Researcher: The target is a methyl-accepting chemotaxis protein from Methanocella, possibly just one domain: MKDEYRSCNPGISLEGPLSEEERKTLERKLVKTLNWIGVKIPQEVELKGKKVPLKEVMWDLMSKKECFTEEEKKILYDLEYALERKLKEDIKDVGTDEDKAEVLGHYCEAMGLMRAIVSLKAMVETDRCHDDRQKLSRRITDRRKVEAENWLGFLKRIDIY

The starting design is a 77-residue minibinder: MSEKERIKEKIKILEKFLKEIKEQMKLDKKNYEAIVSSTSSSKILGFVAAEYSTMTTLSLGRIDAIRIALKDLKEKL

Predicted starting complex, target first:
Amino acid sequence: MKDEYRSCNPGISLEGPLSEEERKTLERKLVKTLNWIGVKIPQEVELKGKKVPLKEVMWDLMSKKECFTEEEKKILYDLEYALERKLKEDIKDVGTDEDKAEVLGHYCEAMGLMRAIVSLKAMVETDRCHDDRQKLSRRITDRRKVEAENWLGFLKRIDIY
Amino acid sequence: MSEKERIKEKIKILEKFLKEIKEQMKLDKKNYEAIVSSTSSSKILGFVAAEYSTMTTLSLGRIDAIRIALKDLKEKL
Repeated sequence: MKDEYRSCNPGISLEGPLSEEERKTLERKLVKTLNWIGVKIPQEVELKGKKVPLKEVMWDLMSKKECFTEEEKKILYDLEYALERKLKEDIKDVGTDEDKAEVLGHYCEAMGLMRAIVSLKAMVETDRCHDDRQKLSRRITDRRKVEAENWLGFLKRIDIY
Repeated sequence: MSEKERIKEKIKILEKFLKEIKEQMKLDKKNYEAIVSSTSSSKILGFVAAEYSTMTTLSLGRIDAIRIALKDLKEKL
């Protein structure tokens, strides 16, 4: 039971009721920390009322040996969008649910979704059969700017800025 | 608490965030280098390099946001 939270490393006690200080710790970790190594992609995630075998889907996509077709790229973008929406829901639930076990579940799922989203973004970057270096540089610059805008919004919402 | 004291407190928190993001980027680099040294698959290496680049780009965006926030808050002192 304690080991189910090891891969997401919540940094708070797994026992007792959830304090507001612990909730704020989880919320801050969700948005300021990139979670790459050691975080498990969830086996399943519910998207639009359907259970998706996310880990298997991600493995199949990562195992592709050929360039993605335009149809396959659309699947990547659609999945990324769906995961980003689910991530926002989990983050909201971390901020609002009262039960510590539920909050920790949402936190750990959010961590795994962030890992999956990074992997989907990276799959687009590694599909370089016909990459244009100017297009790649522009995508990186745009991604950095969007993240900065998102983070400024976050800092205002938690009353730090 | 005065407004200036509140602003100084926010600046301290933001400076802590900045330090933590930079420390995480160092950890990400160390972990990336460990993976690179332990695998021979060129496809896996390419994918891991892309993930590392993506994580770095996101971290730099967050640093940009914190620097903007710090500049704005320090101007109010």

Where does it sit?

Modeller: Its two helices lie against the target's helices around Val118, Arg144 and Trp151, and against loops bearing Leu34, Trp36, Ile160 and Tyr161. All structures and binding outcomes here are computed, not measured. Each trial makes replacements in the binder and is compared with the reference, the best design so far.

Researcher: Binder Lys10 forms a salt bridge with target Asp159. Arg62 forms one with target Glu147, hydrogen-bonds to Val31's backbone and rests against Leu34 and Trp151. How would K10F with R62M change engagement?

Modeller: Predicted engagement weakens greatly, and no reliable bound arrangement emerges. Losing the charge pairs is a plausible cause, though the two effects can't be separated.

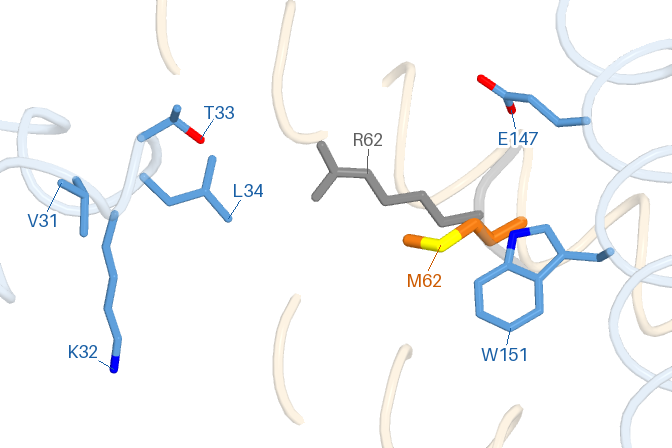
R62M near target Val31, Glu147 and Trp151, with the old side chain gray, the new one orange and target residues blue. The close-ups each come from a single predicted structure, whose polar contacts are dashed; the text goes by what most predictions agree on, which may be fewer bonds.

Researcher: Asp28 only grazes target Leu34 and Trp36. Does D28N gain or lose affinity?

Modeller: Neither; predicted affinity is about the same. Asn28 hydrogen-bonds to Leu34's backbone, apparently adding little at this edge.

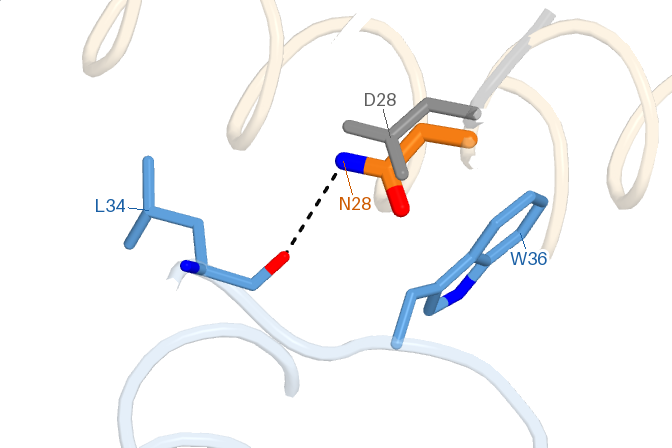
D28N beside target Leu34 and Trp36.

Researcher: Consider Q24N with V48I. Gln24 brushes target Leu34, and Val48 lies against Trp36. Is binding raised, lowered or preserved?

Modeller: Roughly preserved, in the prediction. Asn24 meets target Lys32 and Ile48 keeps the Trp36 contact, as suits such conservative changes.

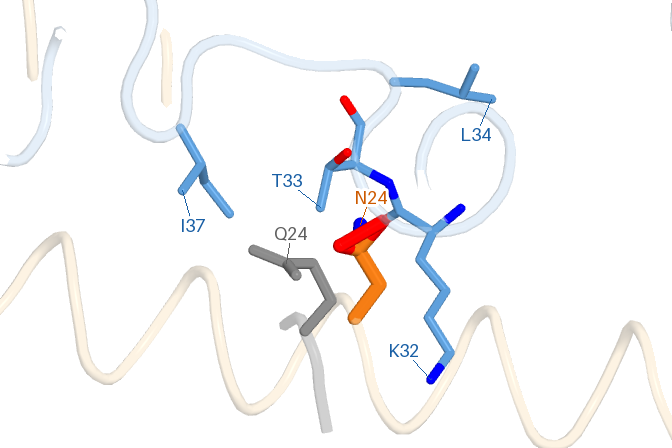
Q24N near target Lys32 and Leu34.

Researcher: What about R62H with A65V? Arg62 links target Val31 and Glu147, while Ala65 nestles against Ala148, Trp151 and Leu152.

Modeller: Modelled engagement is far weaker, with no dependable placement of the binder. Histidine lacks arginine's reach and steady charge, and valine may crowd a tight spot. Either could be responsible.

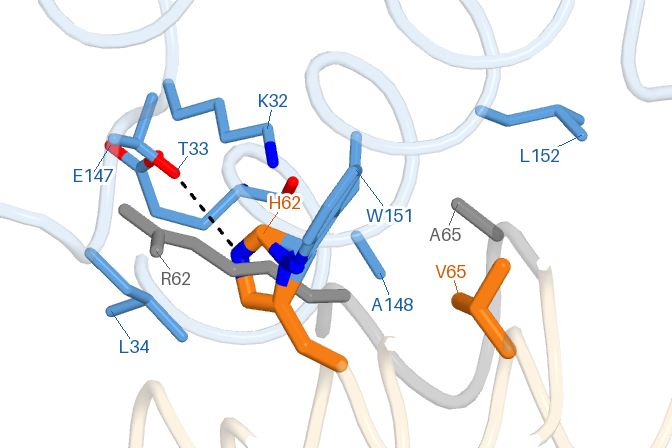
R62H and A65V among target Glu147, Ala148, Trp151 and Leu152.

Researcher: Phe17 rests on target Arg28, Lys32 and Leu155. What does F17L do to affinity?

Modeller: Predicted affinity holds about level. Leu17 touches target Trp151 instead, suggesting that a smaller hydrophobic group can stand in for the ring.

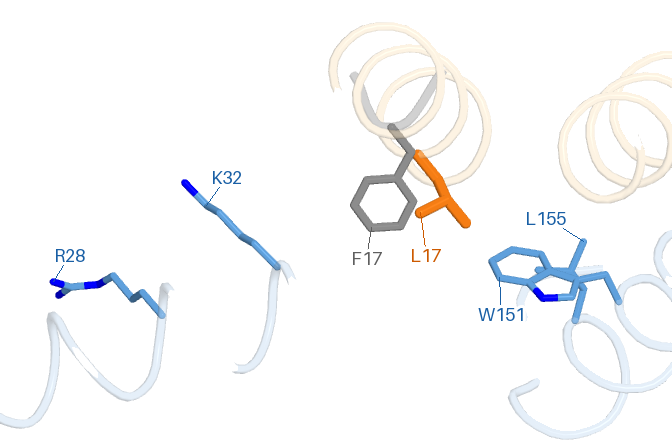
F17L among target Arg28, Lys32, Trp151 and Leu155.

Researcher: Consider D64T with I66L. Asp64 pairs with target Arg144, and Ile66 touches Trp151.

Modeller: Together they lower predicted binding. Thr64 meets target Ala148 and Leu66 adds Leu155, but the Arg144 salt bridge goes, as does binder Lys10's with Asp159. The extra packing probably can't repay those losses.

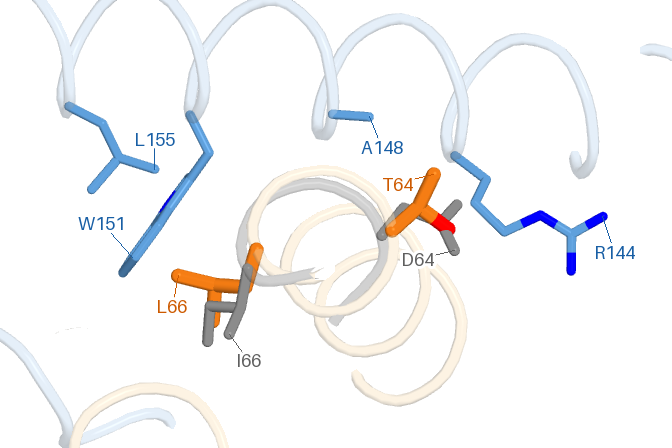
D64T and I66L near target Arg144, Ala148, Trp151 and Leu155.

Researcher: Gly46 scarcely reaches target Thr126. How would G46Y change engagement?

Modeller: Computed engagement is essentially unchanged. Tyr46 leans on target Arg128, while binder Ala50 and Glu51 lose touch with Ala122, so gains and losses may cancel.

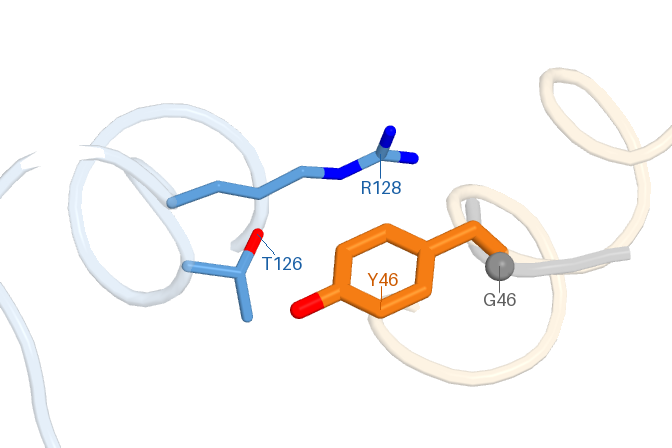
G46Y beside target Thr126 and Arg128.

Researcher: Does K10R with A65Y gain or lose affinity? Lys10 contacts target Asp159 and Ile160, and Ala65 faces Ala148, Trp151 and Leu152.

Modeller: The predicted loss is large, and no convincing complex forms. Arginine keeps the charge, so I suspect tyrosine is too bulky against that helix, though neither replacement is tested alone.

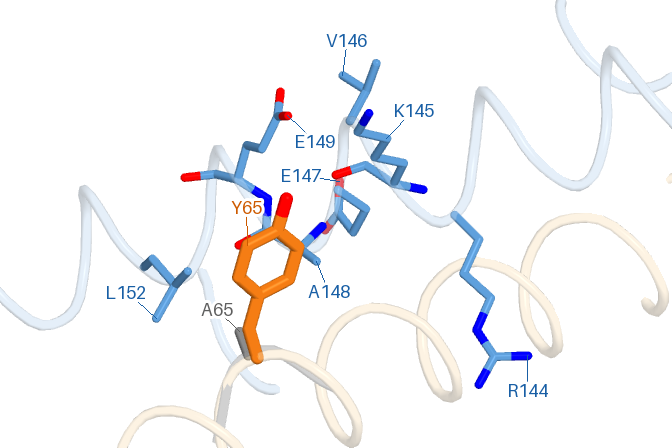
A65Y laid onto the earlier design's pose, near target Ala148 and Leu152.

Researcher: Consider E20D with T54S. Glu20 pairs with target Lys32, and Thr54 sits against Val118 and Lys121.

Modeller: Binding is predicted to fall. Asp20 retains the salt bridge, but Ser54 hardly touches its neighbours, and binder Phe47 loses target Met123. Threonine's missing methyl group may matter, though Asp20 could contribute.

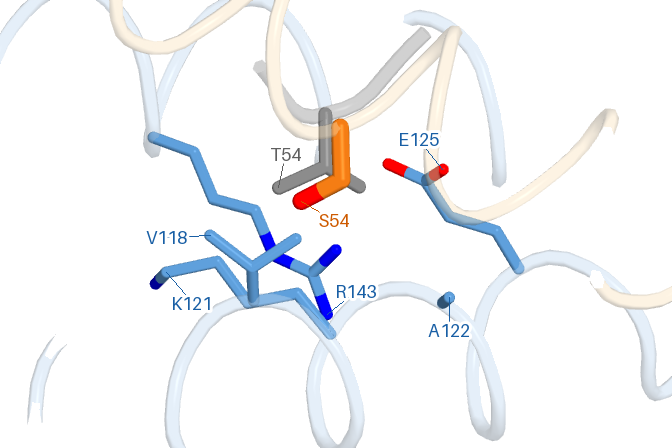
T54S near target Val118, Lys121 and Ala122.

Researcher: Met55 lies against target Leu34, Trp36 and Val118. How would M55R change engagement?

Modeller: Modelled engagement stays much the same. Arg55 hydrogen-bonds to Leu34's backbone and lies along target Asn35 and Trp36, perhaps offsetting the lost Val118 contact.

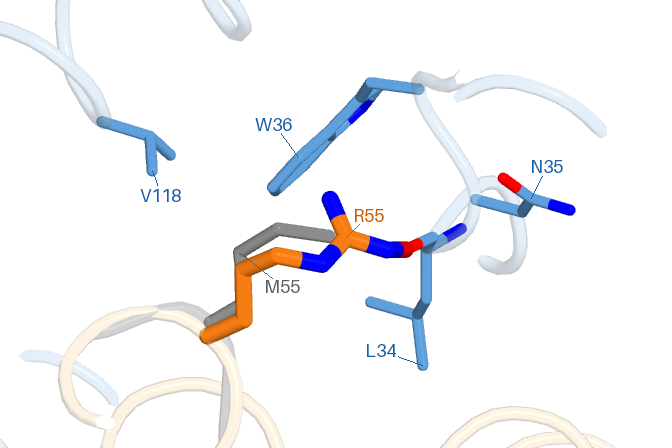
M55R among target Leu34, Asn35, Trp36 and Val118.

Researcher: Ala69 touches target Tyr161. Does A69K gain or lose affinity?

Modeller: It loses heavily in the prediction, leaving no trustworthy binding position. A long, charged side chain probably can't be accommodated in this close, largely hydrophobic spot.

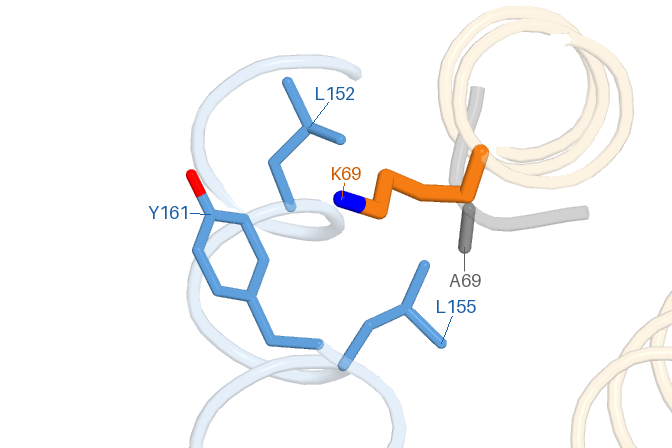
A69K near target Leu152, Leu155 and Tyr161.

Researcher: Consider E51K. Glu51 hydrogen-bonds to target Trp36 and Ser119 and touches Ala122.

Modeller: It raises predicted binding and becomes the reference. Lys51 lies against target Val118, and binder Arg62 gains a hydrogen bond to Leu30's backbone. Lysine's hydrocarbon stem may suit Val118, but its charge sits near the likewise positive target Arg115, so the contacts don't fully explain the gain.

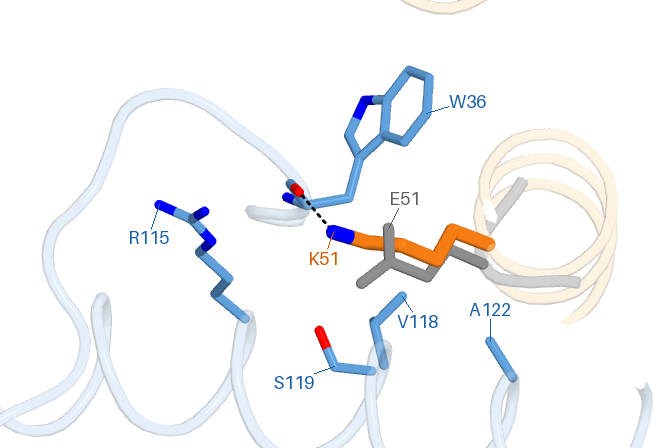
E51K among target Trp36, Arg115, Val118 and Ser119.

Researcher: In this reference, Ile35 has no consistent target contact. Thr54 touches target Val118 and Lys121 and hydrogen-bonds to Glu125 and Arg143. How would I35L with T54V change engagement?

Modeller: Predicted engagement strengthens, and both carry forward into the new reference. Leu35 reaches target Trp36, Val54 fits against Val118, Lys121 and Arg143, and binder Leu58 regains contact with Arg143. Together with the serine result, this suggests position 54 values packing over a hydroxyl, though Leu35 may share the credit.

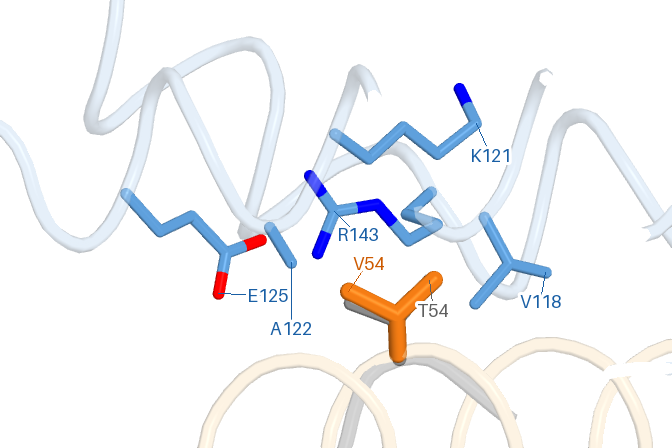
T54V among target Val118, Lys121, Glu125 and Arg143.

Researcher: Tyr52 rests on target Trp36. What happens to affinity with Y52F?

Modeller: Expected affinity is roughly conserved. Phe52 keeps that contact, so the hydroxyl seems dispensable.

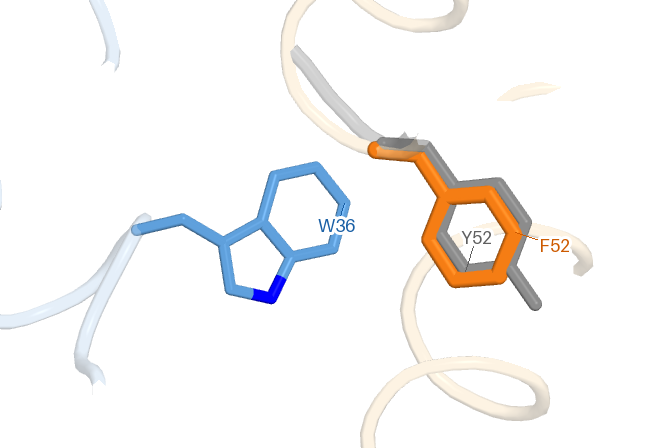
Y52F beside target Trp36.

Researcher: Consider A50G with K51R. Ala50 touches target Ala122. Lys51 now hydrogen-bonds to Trp36's backbone and contacts Trp36, Val118 and Ala122.

Modeller: Computed binding is largely preserved. Gly50 makes only glancing contact, while Arg51 still lies against Trp36 and Val118. Either long, basic side chain appears to serve.

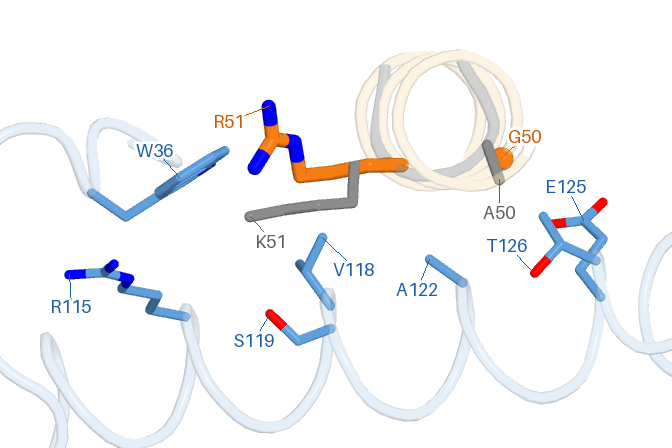
A50G and K51R near target Trp36, Val118 and Ala122.

Researcher: Ile13 touches target Ile160, and Asn31 touches Ile37. How would I13V with N31I change engagement?

Modeller: Hardly at all, by prediction. Val13 keeps Ile160, and Ile31 touches both Ile37 and Trp36. More hydrophobic contact at this rim seems to bring little.

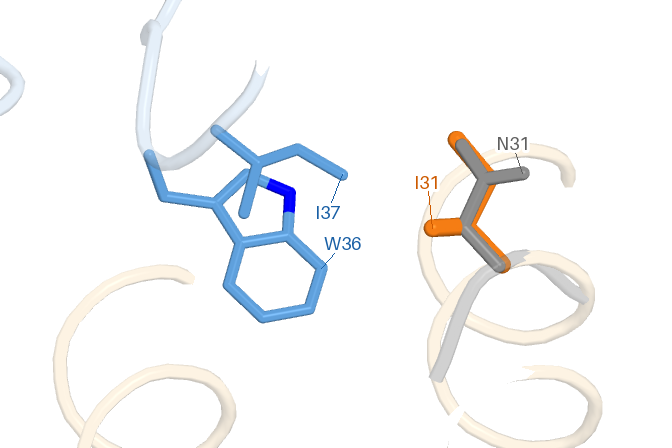
N31I beside target Trp36 and Ile37.

Researcher: Leu58 sits among target Leu34, Arg143 and Glu147. Does L58E gain or lose affinity?

Modeller: Predicted affinity drops sharply. Glu58 forms a salt bridge with target Lys121, but loses Leu34 and Arg143 and sits close to Glu147's negative charge. Repulsion and lost hydrophobic packing probably outweigh the new pair.

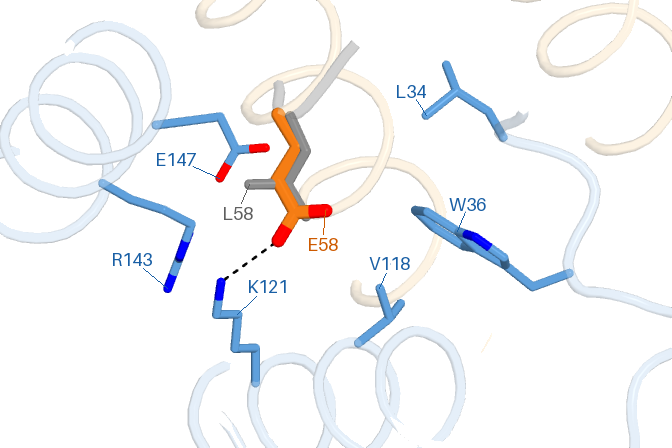
L58E among target Leu34, Lys121, Arg143 and Glu147.

Researcher: Consider F17L in the current reference, where Phe17 contacts target Arg28, Val31, Lys32 and Ile160.

Modeller: This time it raises predicted binding and is kept. Leu17 stays against Arg28 and Lys32, and binder Ile13 now reaches Arg28 too. The smaller side chain may let the helix settle differently, but the contacts don't clearly explain it. The same replacement was neutral earlier, so its value seems to depend on the surrounding design.

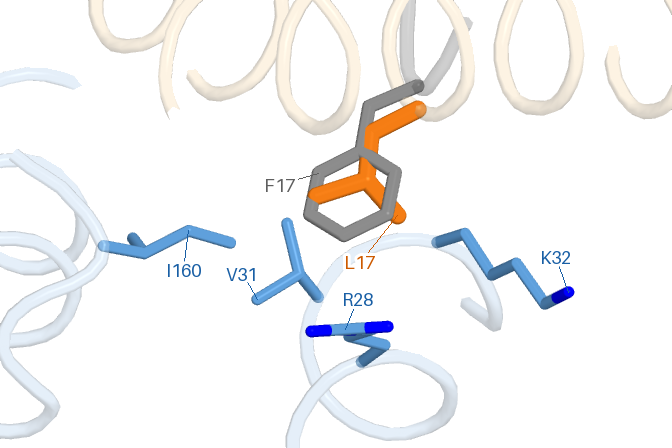
F17L among target Arg28, Val31, Lys32 and Ile160.

Researcher: Which design comes out best overall?

Modeller: The one combining F17L, I35L, E51K and T54V, which has a confidently modelled interface and far better predicted binding than the start: MSEKERIKEKIKILEKLLKEIKEQMKLDKKNYEALVSSTSSSKILGFVAAKYSVMTTLSLGRIDAIRIALKDLKEKL

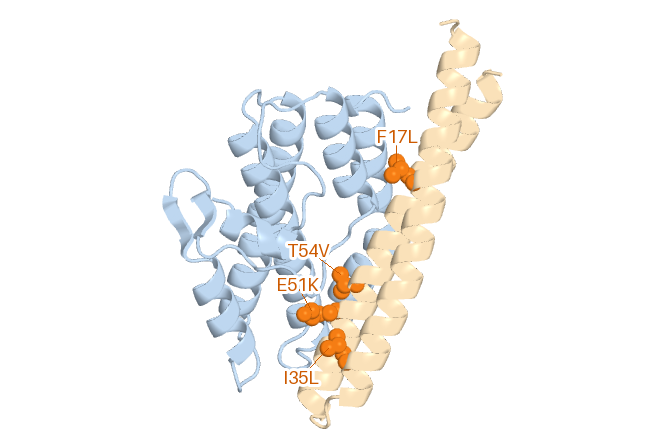
The whole final complex, with the target pale blue, the binder pale orange and side chains differing from the start as orange spheres.

Researcher: What does this target want from a binder?

Modeller: The predictions favor close packing along the binder's second helix, supported by well-placed charges. Position 58 suits hydrophobic leucine against target Leu34. Small alanines suit position 69, against Tyr161, and probably 65, against Trp151. Arg62 ties the target's backbone around Val31 to Glu147, while Asp64 pairs with Arg144 and, on the first helix, Lys10 with Asp159. These charges look worth keeping, although they were only changed alongside other residues.

Near target Val118, the predictions favor a long, basic side chain at binder position 51 and valine at 54, the latter introduced with Leu35. Leucine suits 17 once those are present, and Phe47 stays against target Met62 and Ala122. Binder positions 28, 46, 52 and 55 tolerate the replacements tried.

They argue against an acid at 58 beside target Glu147, a long, charged residue at 69 and, less certainly, bulk at 65, serine at 54 or removing the charge at 62 or 64.